# Designing a minibinder against a PspA/IM30 family protein

The target is a PspA/IM30 family protein from Sphingomonadaceae.

Target sequence: MFSRMRDILAANLTDMLDHSETPEKMIRMIICEMEEALVHVRASTARTIADQKELKGAADALATLAGNWREKAELALSRDRDDLARQALVEKAKAEERAAEIGEEIAVLGKALGANHADIAKLEDKLREACSKRDRIRTRLESAQNSIRLRELLNGGAMHDAFARFDQLERVVDEAEGHAEAAALGRAEEDEADPVRDARIEAELAEMRKSTAR

Starting minibinder: MKLFDLIFENAKKFKKRYEKAEKSGNGNSKEIKTLFKLFKVVLFIAKQLKKMEIFTDEIEVDEEK

Predicted structure:
């Protein structure tokens, strides 16, 4: 339904995720709905393209008919049958009038296709935004899980076992660094979701789309 | 000739799509209007071809000059 597409395009994804108790689950649902909307719009666009092609074929056939009626009118005149020549020209005019009507419908479908392509582009942009937010949520969850595992390792017996093994090989150096070990343990630094790089990539995609649309 | 048969098969195709769209709870009314226009123009072309055949037969059996 296109009303759902309108709601998706208007949605503030950050606001929705901030108010959700389960943001990863919500963003996956939103992505699924966007993908379903894209399938629907693309199918509608393909049907419209096919119908426009059929109308163009009909317009061509009507133009051919008009030309054939003109030839029939010329033949009738060569036989001194002005009555039949007029009949043929009436049918030619009917074919030309119908072709003009079809031409107007072709133009109407052309405008609809332009609108559909714009809607697809907006949905694709919104989907890219949603996927980026999903990936950032996953990275933060993985980082939190890794921090939990690290704290469990540091608080568990594995730290004591590692220290005992080093007494055979590195005992004197390790004791001298005992004070430094406490300082080093507190210094893990993370980083680097790179919003500048992400912005550059999105700008490049937008430029590529402008070139393709031309 | 086979052209009439081809035209009638095209008309049946568009009629089937029209009936399917209406039966499934009315698709886009613009799509229905376009399908109806396709159906009507194909029928018009078929009628024109028949008229032209009759016209050609009449002028070929025309009386002497």

All structures and binding effects described here come from computer prediction, not from measurement.

## Helix 2 and the neighboring helix 1

Problem: V41→F/Q48→H changes two positions in the binder's helix 2. What happens to predicted affinity?

Solution: It decreases sharply, and the starting design remains the parent sequence. V41 rests against target A58, R98 and I102, while the larger F41 trades R98 for L62. Q48 hydrogen-bonds to target W69 and E91, but H48 keeps only the bond to W69. Farther away, binder E31 loses its salt bridge to target R47, T34 its hydrogen bond to target E105, and L38 its contact with target L55. The rigid rings may disturb how the helix sits, though neither can be blamed alone.

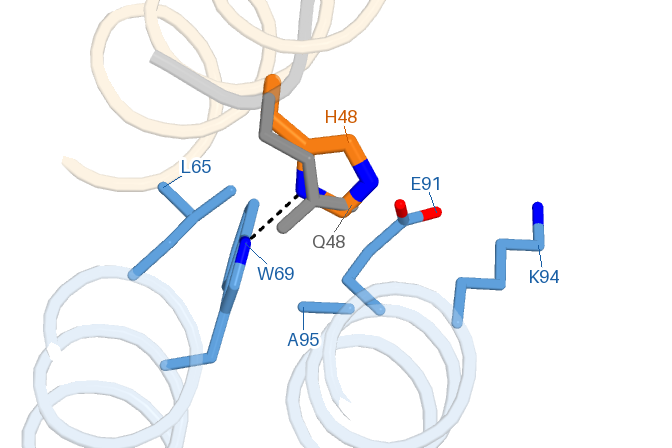
Q48→H near target L65, W69 and E91, with the old side chain gray, the new one orange and target residues blue. Here and below, any dashes link polar atoms that lie close in one sampled model; the text counts only contacts that most of the models share.

Problem: How does the binder respond to F14→Y/F55→S, in helix 1 and helix 2 respectively?

Solution: Predicted affinity is essentially unchanged, so the parent sequence stays. F14 leans on target E54, and the hydroxyl of Y14 allows a hydrogen bond there instead. F55 touches target W69, K72, L84 and A88, whereas the small S55 reaches only W69. Binder I59 also loses its backbone hydrogen bond to target R79. The large ring at 55 may matter less than its contacts suggest.

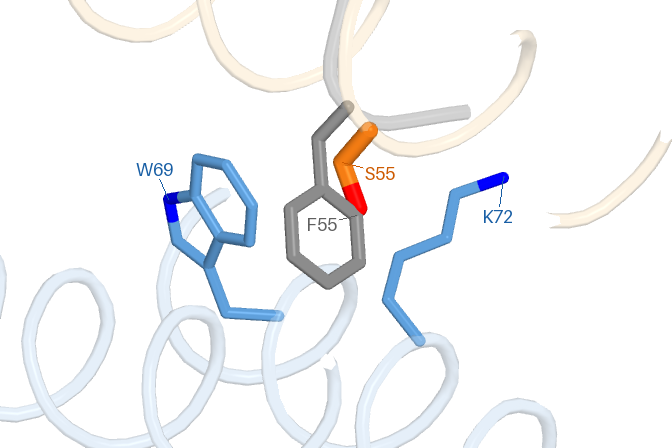
F55→S beside target W69 and K72, with the old binder laid onto the new pose.

Problem: What does K33→R, early in helix 2, do?

Solution: Predicted affinity holds steady, and the substitution is not kept. Neither side chain makes a lasting contact with the target, and both are positively charged.

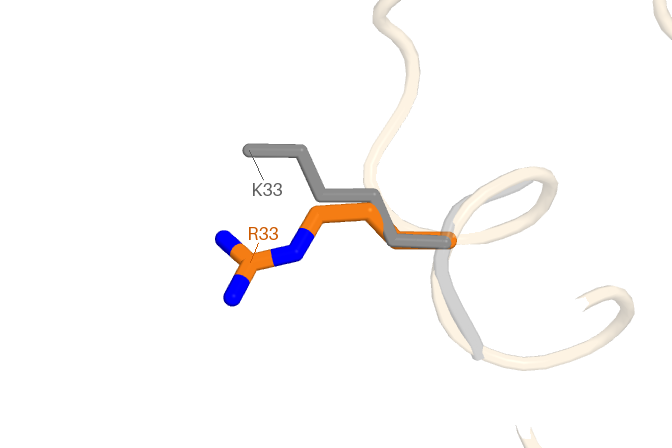
K33→R, with no target residue close enough to be drawn.

Problem: I45→V/I59→W shrinks one helix 2 side chain and enlarges another. What is the net effect?

Solution: Predicted affinity decreases, leaving the parent sequence in place. I45 fits against a nonpolar patch of target A58, L62 and L65, of which the shorter V45 reaches only L65. I59 touches target L75 and A76. W59 extends this packing to R79, R81 and L84 but lacks the backbone hydrogen bond to R79, and binder F55 loses target A88. Poorer filling at 45 is a plausible cause, although the tryptophan could also contribute.

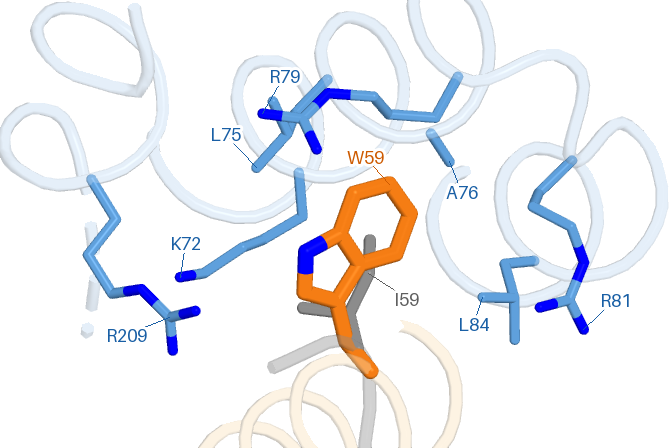
I59→W among target L75, A76, R79, R81 and L84.

## The C-terminal stretch and position 38

Problem: K65→F puts an aromatic ring on the binder's last residue. Does predicted affinity move?

Solution: It stays about level, and the parent sequence is retained. The modelled pose shifts, but neither lysine nor phenylalanine at this loop position has a steady partner on the target.

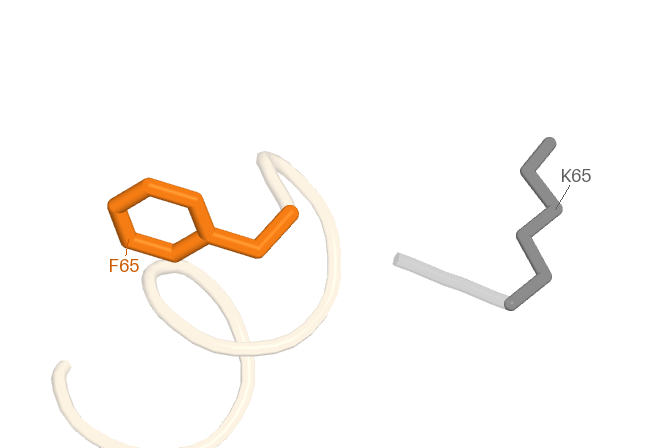
K65→F with the old binder laid onto the new pose, and no target residue near enough to be drawn.

Problem: What follows from L38→D/F55→G, both in helix 2?

Solution: A large decrease in predicted affinity follows, and the variant is dropped. The prediction no longer places the binder reliably, so new contacts cannot be described. In the parent sequence, L38 lies against target D51, E54 and L55, where an aspartate would bring negative charge close to acidic side chains. Glycine removes the ring beside target W69 and also tends to destabilize helices. The earlier tolerance of serine at 55 points suspicion toward D38, without clearing the glycine.

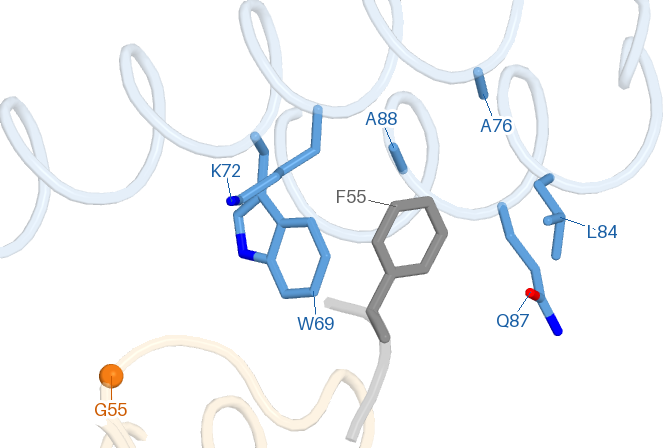
F55→G near target W69, K72, L84 and A88, with the variant laid onto the earlier design's pose.

Problem: D62→E lengthens an acidic side chain near the end of helix 2. What is the result?

Solution: No real change in predicted affinity appears, so D62 stays. Either residue forms a salt bridge with target R81, whose long, flexible side chain can probably accommodate both lengths.

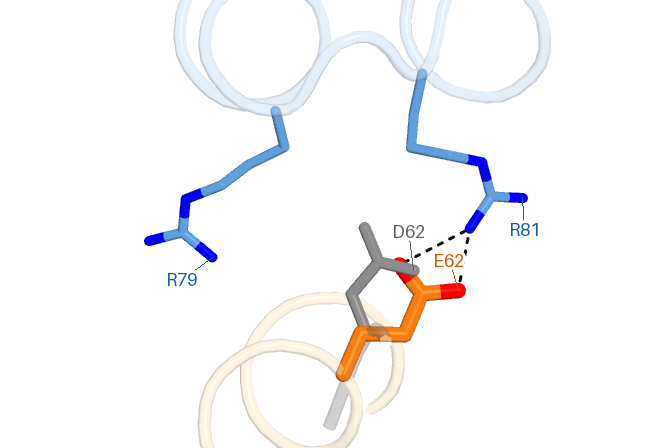
D62→E near target R79 and R81.

Problem: How does F55→V fare on its own?

Solution: The variant matches the parent sequence in predicted affinity and is not adopted. Valine keeps the contact with target W69 but gives up K72, L84 and A88, while neighboring binder T56 now rests against K72. As with serine, losing the ring carries little apparent cost.

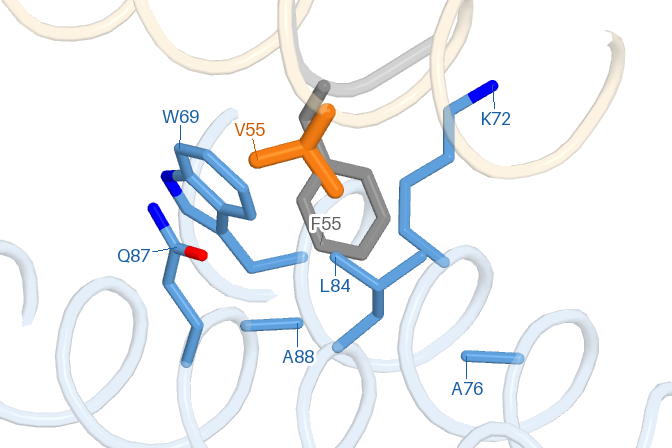
F55→V with target W69, K72, L84 and A88 around it.

Problem: I59→L moves the branch point of a helix 2 side chain. Does that matter?

Solution: Predicted affinity is about the same, and I59 is retained. Leucine preserves the contacts with target L75 and A76 and the backbone hydrogen bond to R79, and it adds L84. This largely nonpolar patch seems to accept either isomer.

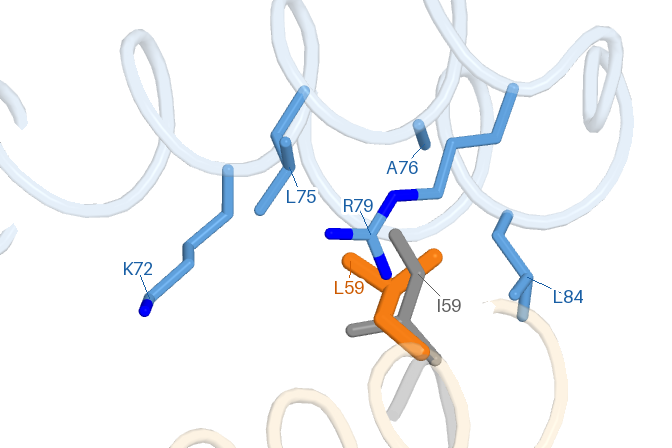
I59→L beside target L75, A76, R79 and L84.

## The connecting loop and the binding face of helix 2

Problem: G27→Y/K51→R alters the loop between the binder's helices and a basic residue in helix 2. What happens?

Solution: Predicted affinity increases, and this variant becomes the parent sequence. G27 has no steady target contact, whereas Y27 lies against target R47, and aromatic rings often pair well with arginine. R51 behaves much like K51: it touches target W69, forms a salt bridge with E91 and sits near the like-charged K94. Elsewhere, binder R17 gains a salt bridge to target E54, E31 a hydrogen bond to target S44, and Q48 a hydrogen bond to the backbone of target E91. The tyrosine offers the more visible explanation, but the two substitutions are not separated here.

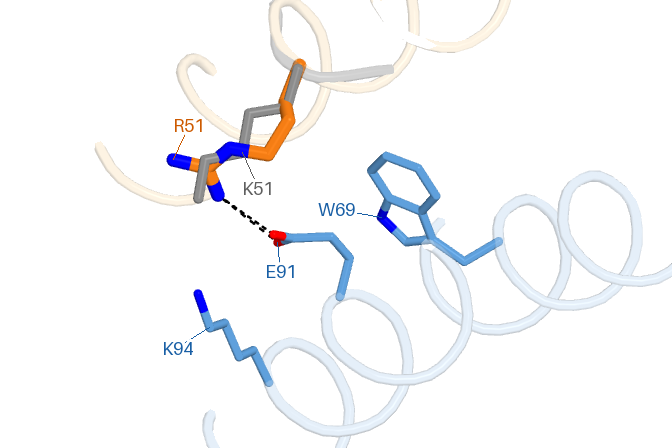
K51→R near target W69, E91 and K94.

Problem: L49→P/R51→K places a proline in helix 2 and restores the lysine. How does it compare with the parent sequence?

Solution: Predicted affinity decreases, so L49 and R51 stay. L49 touches target L65, but P49 has no steady contact. K51 keeps the salt bridge to target E91 and is no longer close to K94. Binder F44 and M52 pick up target L65, while I45 loses it, V41 loses target A58, and Q48 stops packing against target W69. Proline cannot donate a helical backbone hydrogen bond, so distortion may explain this rearrangement. The loss of arginine could also play a part.

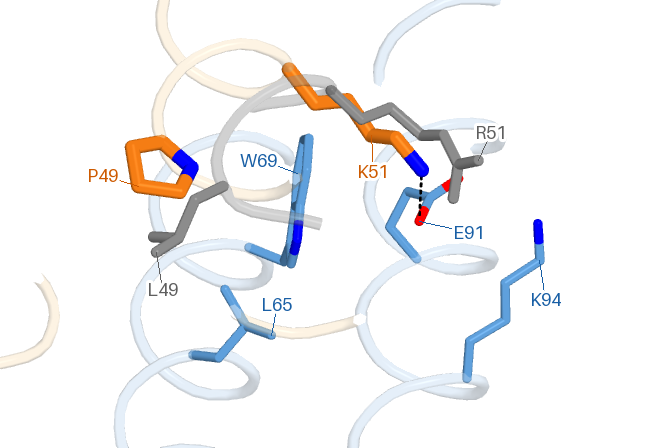
L49→P/R51→K with target L65, W69, E91 and K94.

Problem: What is the effect of two β-branched residues in helix 2, M52→I/F55→V?

Solution: Predicted affinity hardly moves, and neither substitution is carried forward. I52 touches target N68, W69 and K72 just as methionine does, and V55 again reaches only W69. New contacts may compensate: binder R51 hydrogen-bonds to target Q87, T56 meets target K72, and I59 meets target L84.

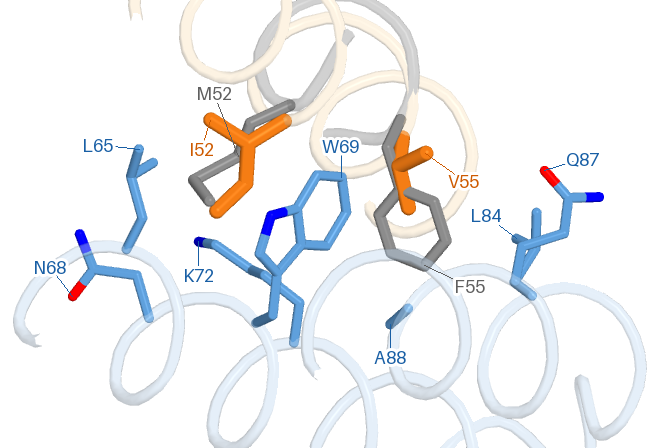
M52→I/F55→V near target N68, W69, K72 and L84.

Problem: D62→N removes a negative charge from the binder. How does predicted affinity respond?

Solution: It remains about where it was, as does the parent sequence. The salt bridge to target R81 gives way to a glancing contact. This charge pair lies at the edge of the interface and seems to contribute little, perhaps because water competes for it.

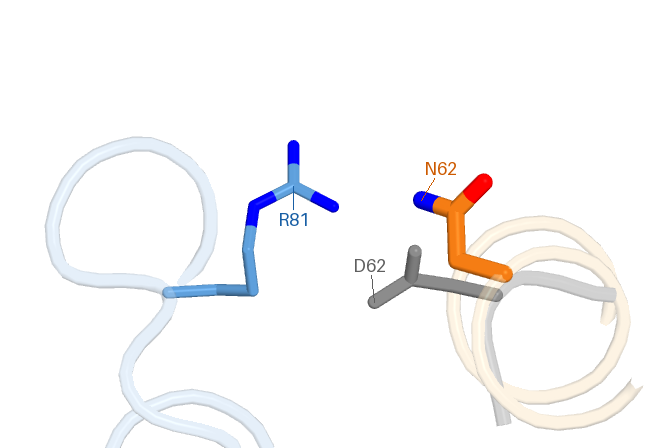
D62→N beside target R81, with the old binder laid onto the new pose.

Problem: Q48→K/I59→V adds a charge and shortens a nonpolar side chain in helix 2. What results?

Solution: The variant shows a decrease in predicted affinity and is set aside. Q48 hydrogen-bonds to target W69 and to both the side chain and backbone of E91. K48 replaces these bonds with a salt bridge to E91, but it loses W69 and approaches the positive K94. V59 keeps target L75 while losing A76 and R79. Binder R51 gains a hydrogen bond to target Q87, yet I45 and L49 both lose target L65, and I45 also loses A58. Both variants that replace Q48 loosen other contacts, suggesting that glutamine helps seat the helix, though each carries a second substitution.

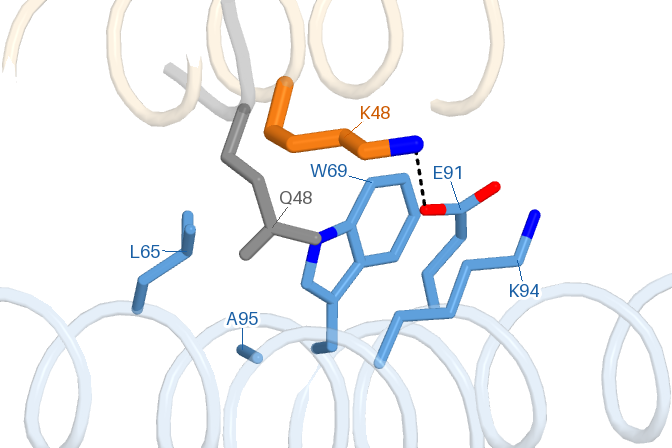
Q48→K among target L65, W69, E91 and K94.

## Helix 1 and the aromatic residues of helix 2

Problem: I7→V trims a side chain in the binder's helix 1. What does it do to predicted affinity?

Solution: Predicted affinity increases, and V7 joins Y27 and R51 in the parent sequence. Neither residue at 7 steadily touches the target, and binder R17 even loses its salt bridge to target E54. The contacts do not explain the gain.

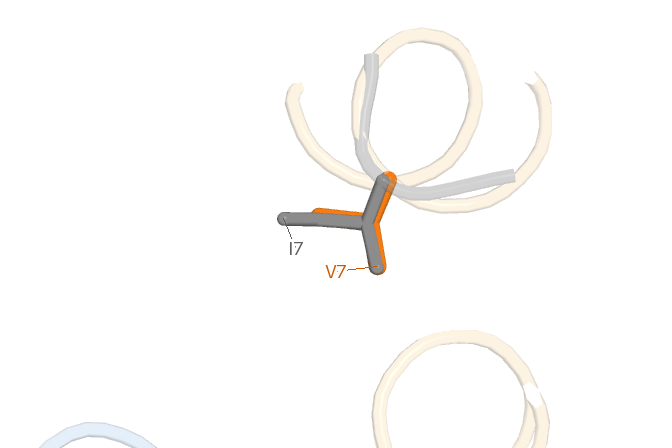
I7→V, with no target residue close enough to be drawn.

Problem: F44→A removes a ring from the middle of helix 2. What is the outcome?

Solution: Predicted affinity is little changed, and F44 is kept. The ring touches target L62, K94, A95 and R98, while alanine reaches only R98. Binder K40 is also no longer close to the like-charged R98. Reduced repulsion might offset the lost packing, or the ring may simply contribute little.

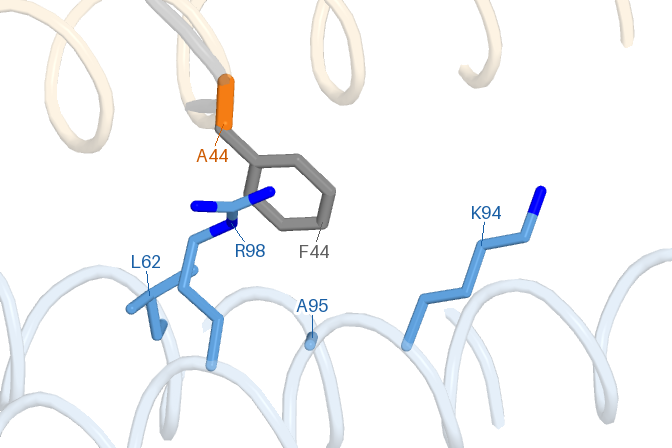
F44→A near target L62, K94, A95 and R98.

Problem: How does F55→L, an aliphatic replacement in helix 2, compare?

Solution: It leaves predicted affinity about equal to that of the parent sequence, which stands. Leucine keeps target W69 and L84, loses K72 and A88, and adds Q87. Binder T56 now packs against target K72 and I59 against target L84, while K40 is no longer near target R98. Neighbors again appear to cover what the ring leaves behind.

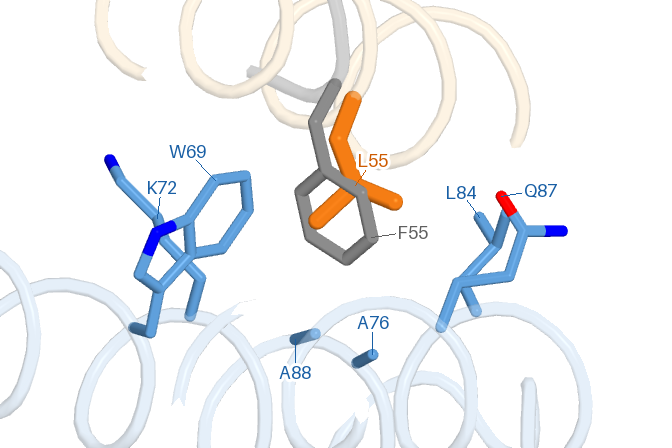
F55→L with target W69, K72, L84, Q87 and A88.

## What this target wants from a binder

The best design carries I7→V/G27→Y/K51→R. Its predicted affinity is far higher than that of the starting design, and its interface is modelled with confidence.

Final minibinder: MKLFDLVFENAKKFKKRYEKAEKSGNYNSKEIKTLFKLFKVVLFIAKQLKRMEIFTDEIEVDEEK

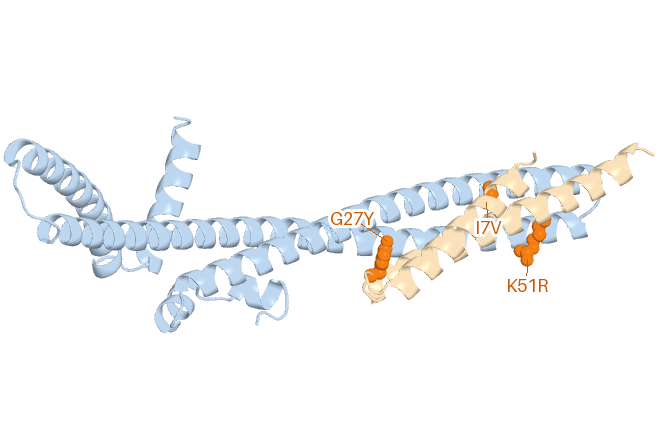
The whole final complex, with the target pale blue, the binder pale orange and the side chains that differ from the start as orange spheres.

The predictions favor an unbroken helix 2 that presents aliphatic side chains at binder positions 38, 41, 45 and 49, facing target L55, A58, L62, L65 and I102. Beside them, they favor glutamine at 48 to hydrogen-bond with target W69 and E91. These preferences are inferred from paired substitutions, so the share of each position is uncertain.

Tyrosine at 27, against target R47, and arginine at 51, against target E91, are favored as a pair. Valine at 7 is favored for reasons the contacts do not reveal. Binder R17, E31 and K37 complement the charges of target D51, R47 and E105, though none is varied here.

Other positions are more permissive. Binder 44 accepts alanine, 52 isoleucine, 55 serine, valine or leucine, 59 leucine, and 62 glutamate or asparagine, all without a predicted gain. A long contact list therefore does not make a residue essential.

The predictions argue most strongly against aspartate at 38 with glycine at 55, and against phenylalanine at 41 with histidine at 48. They also disfavor the variants with proline at 49, with valine at 45 and tryptophan at 59, and with lysine at 48 and valine at 59.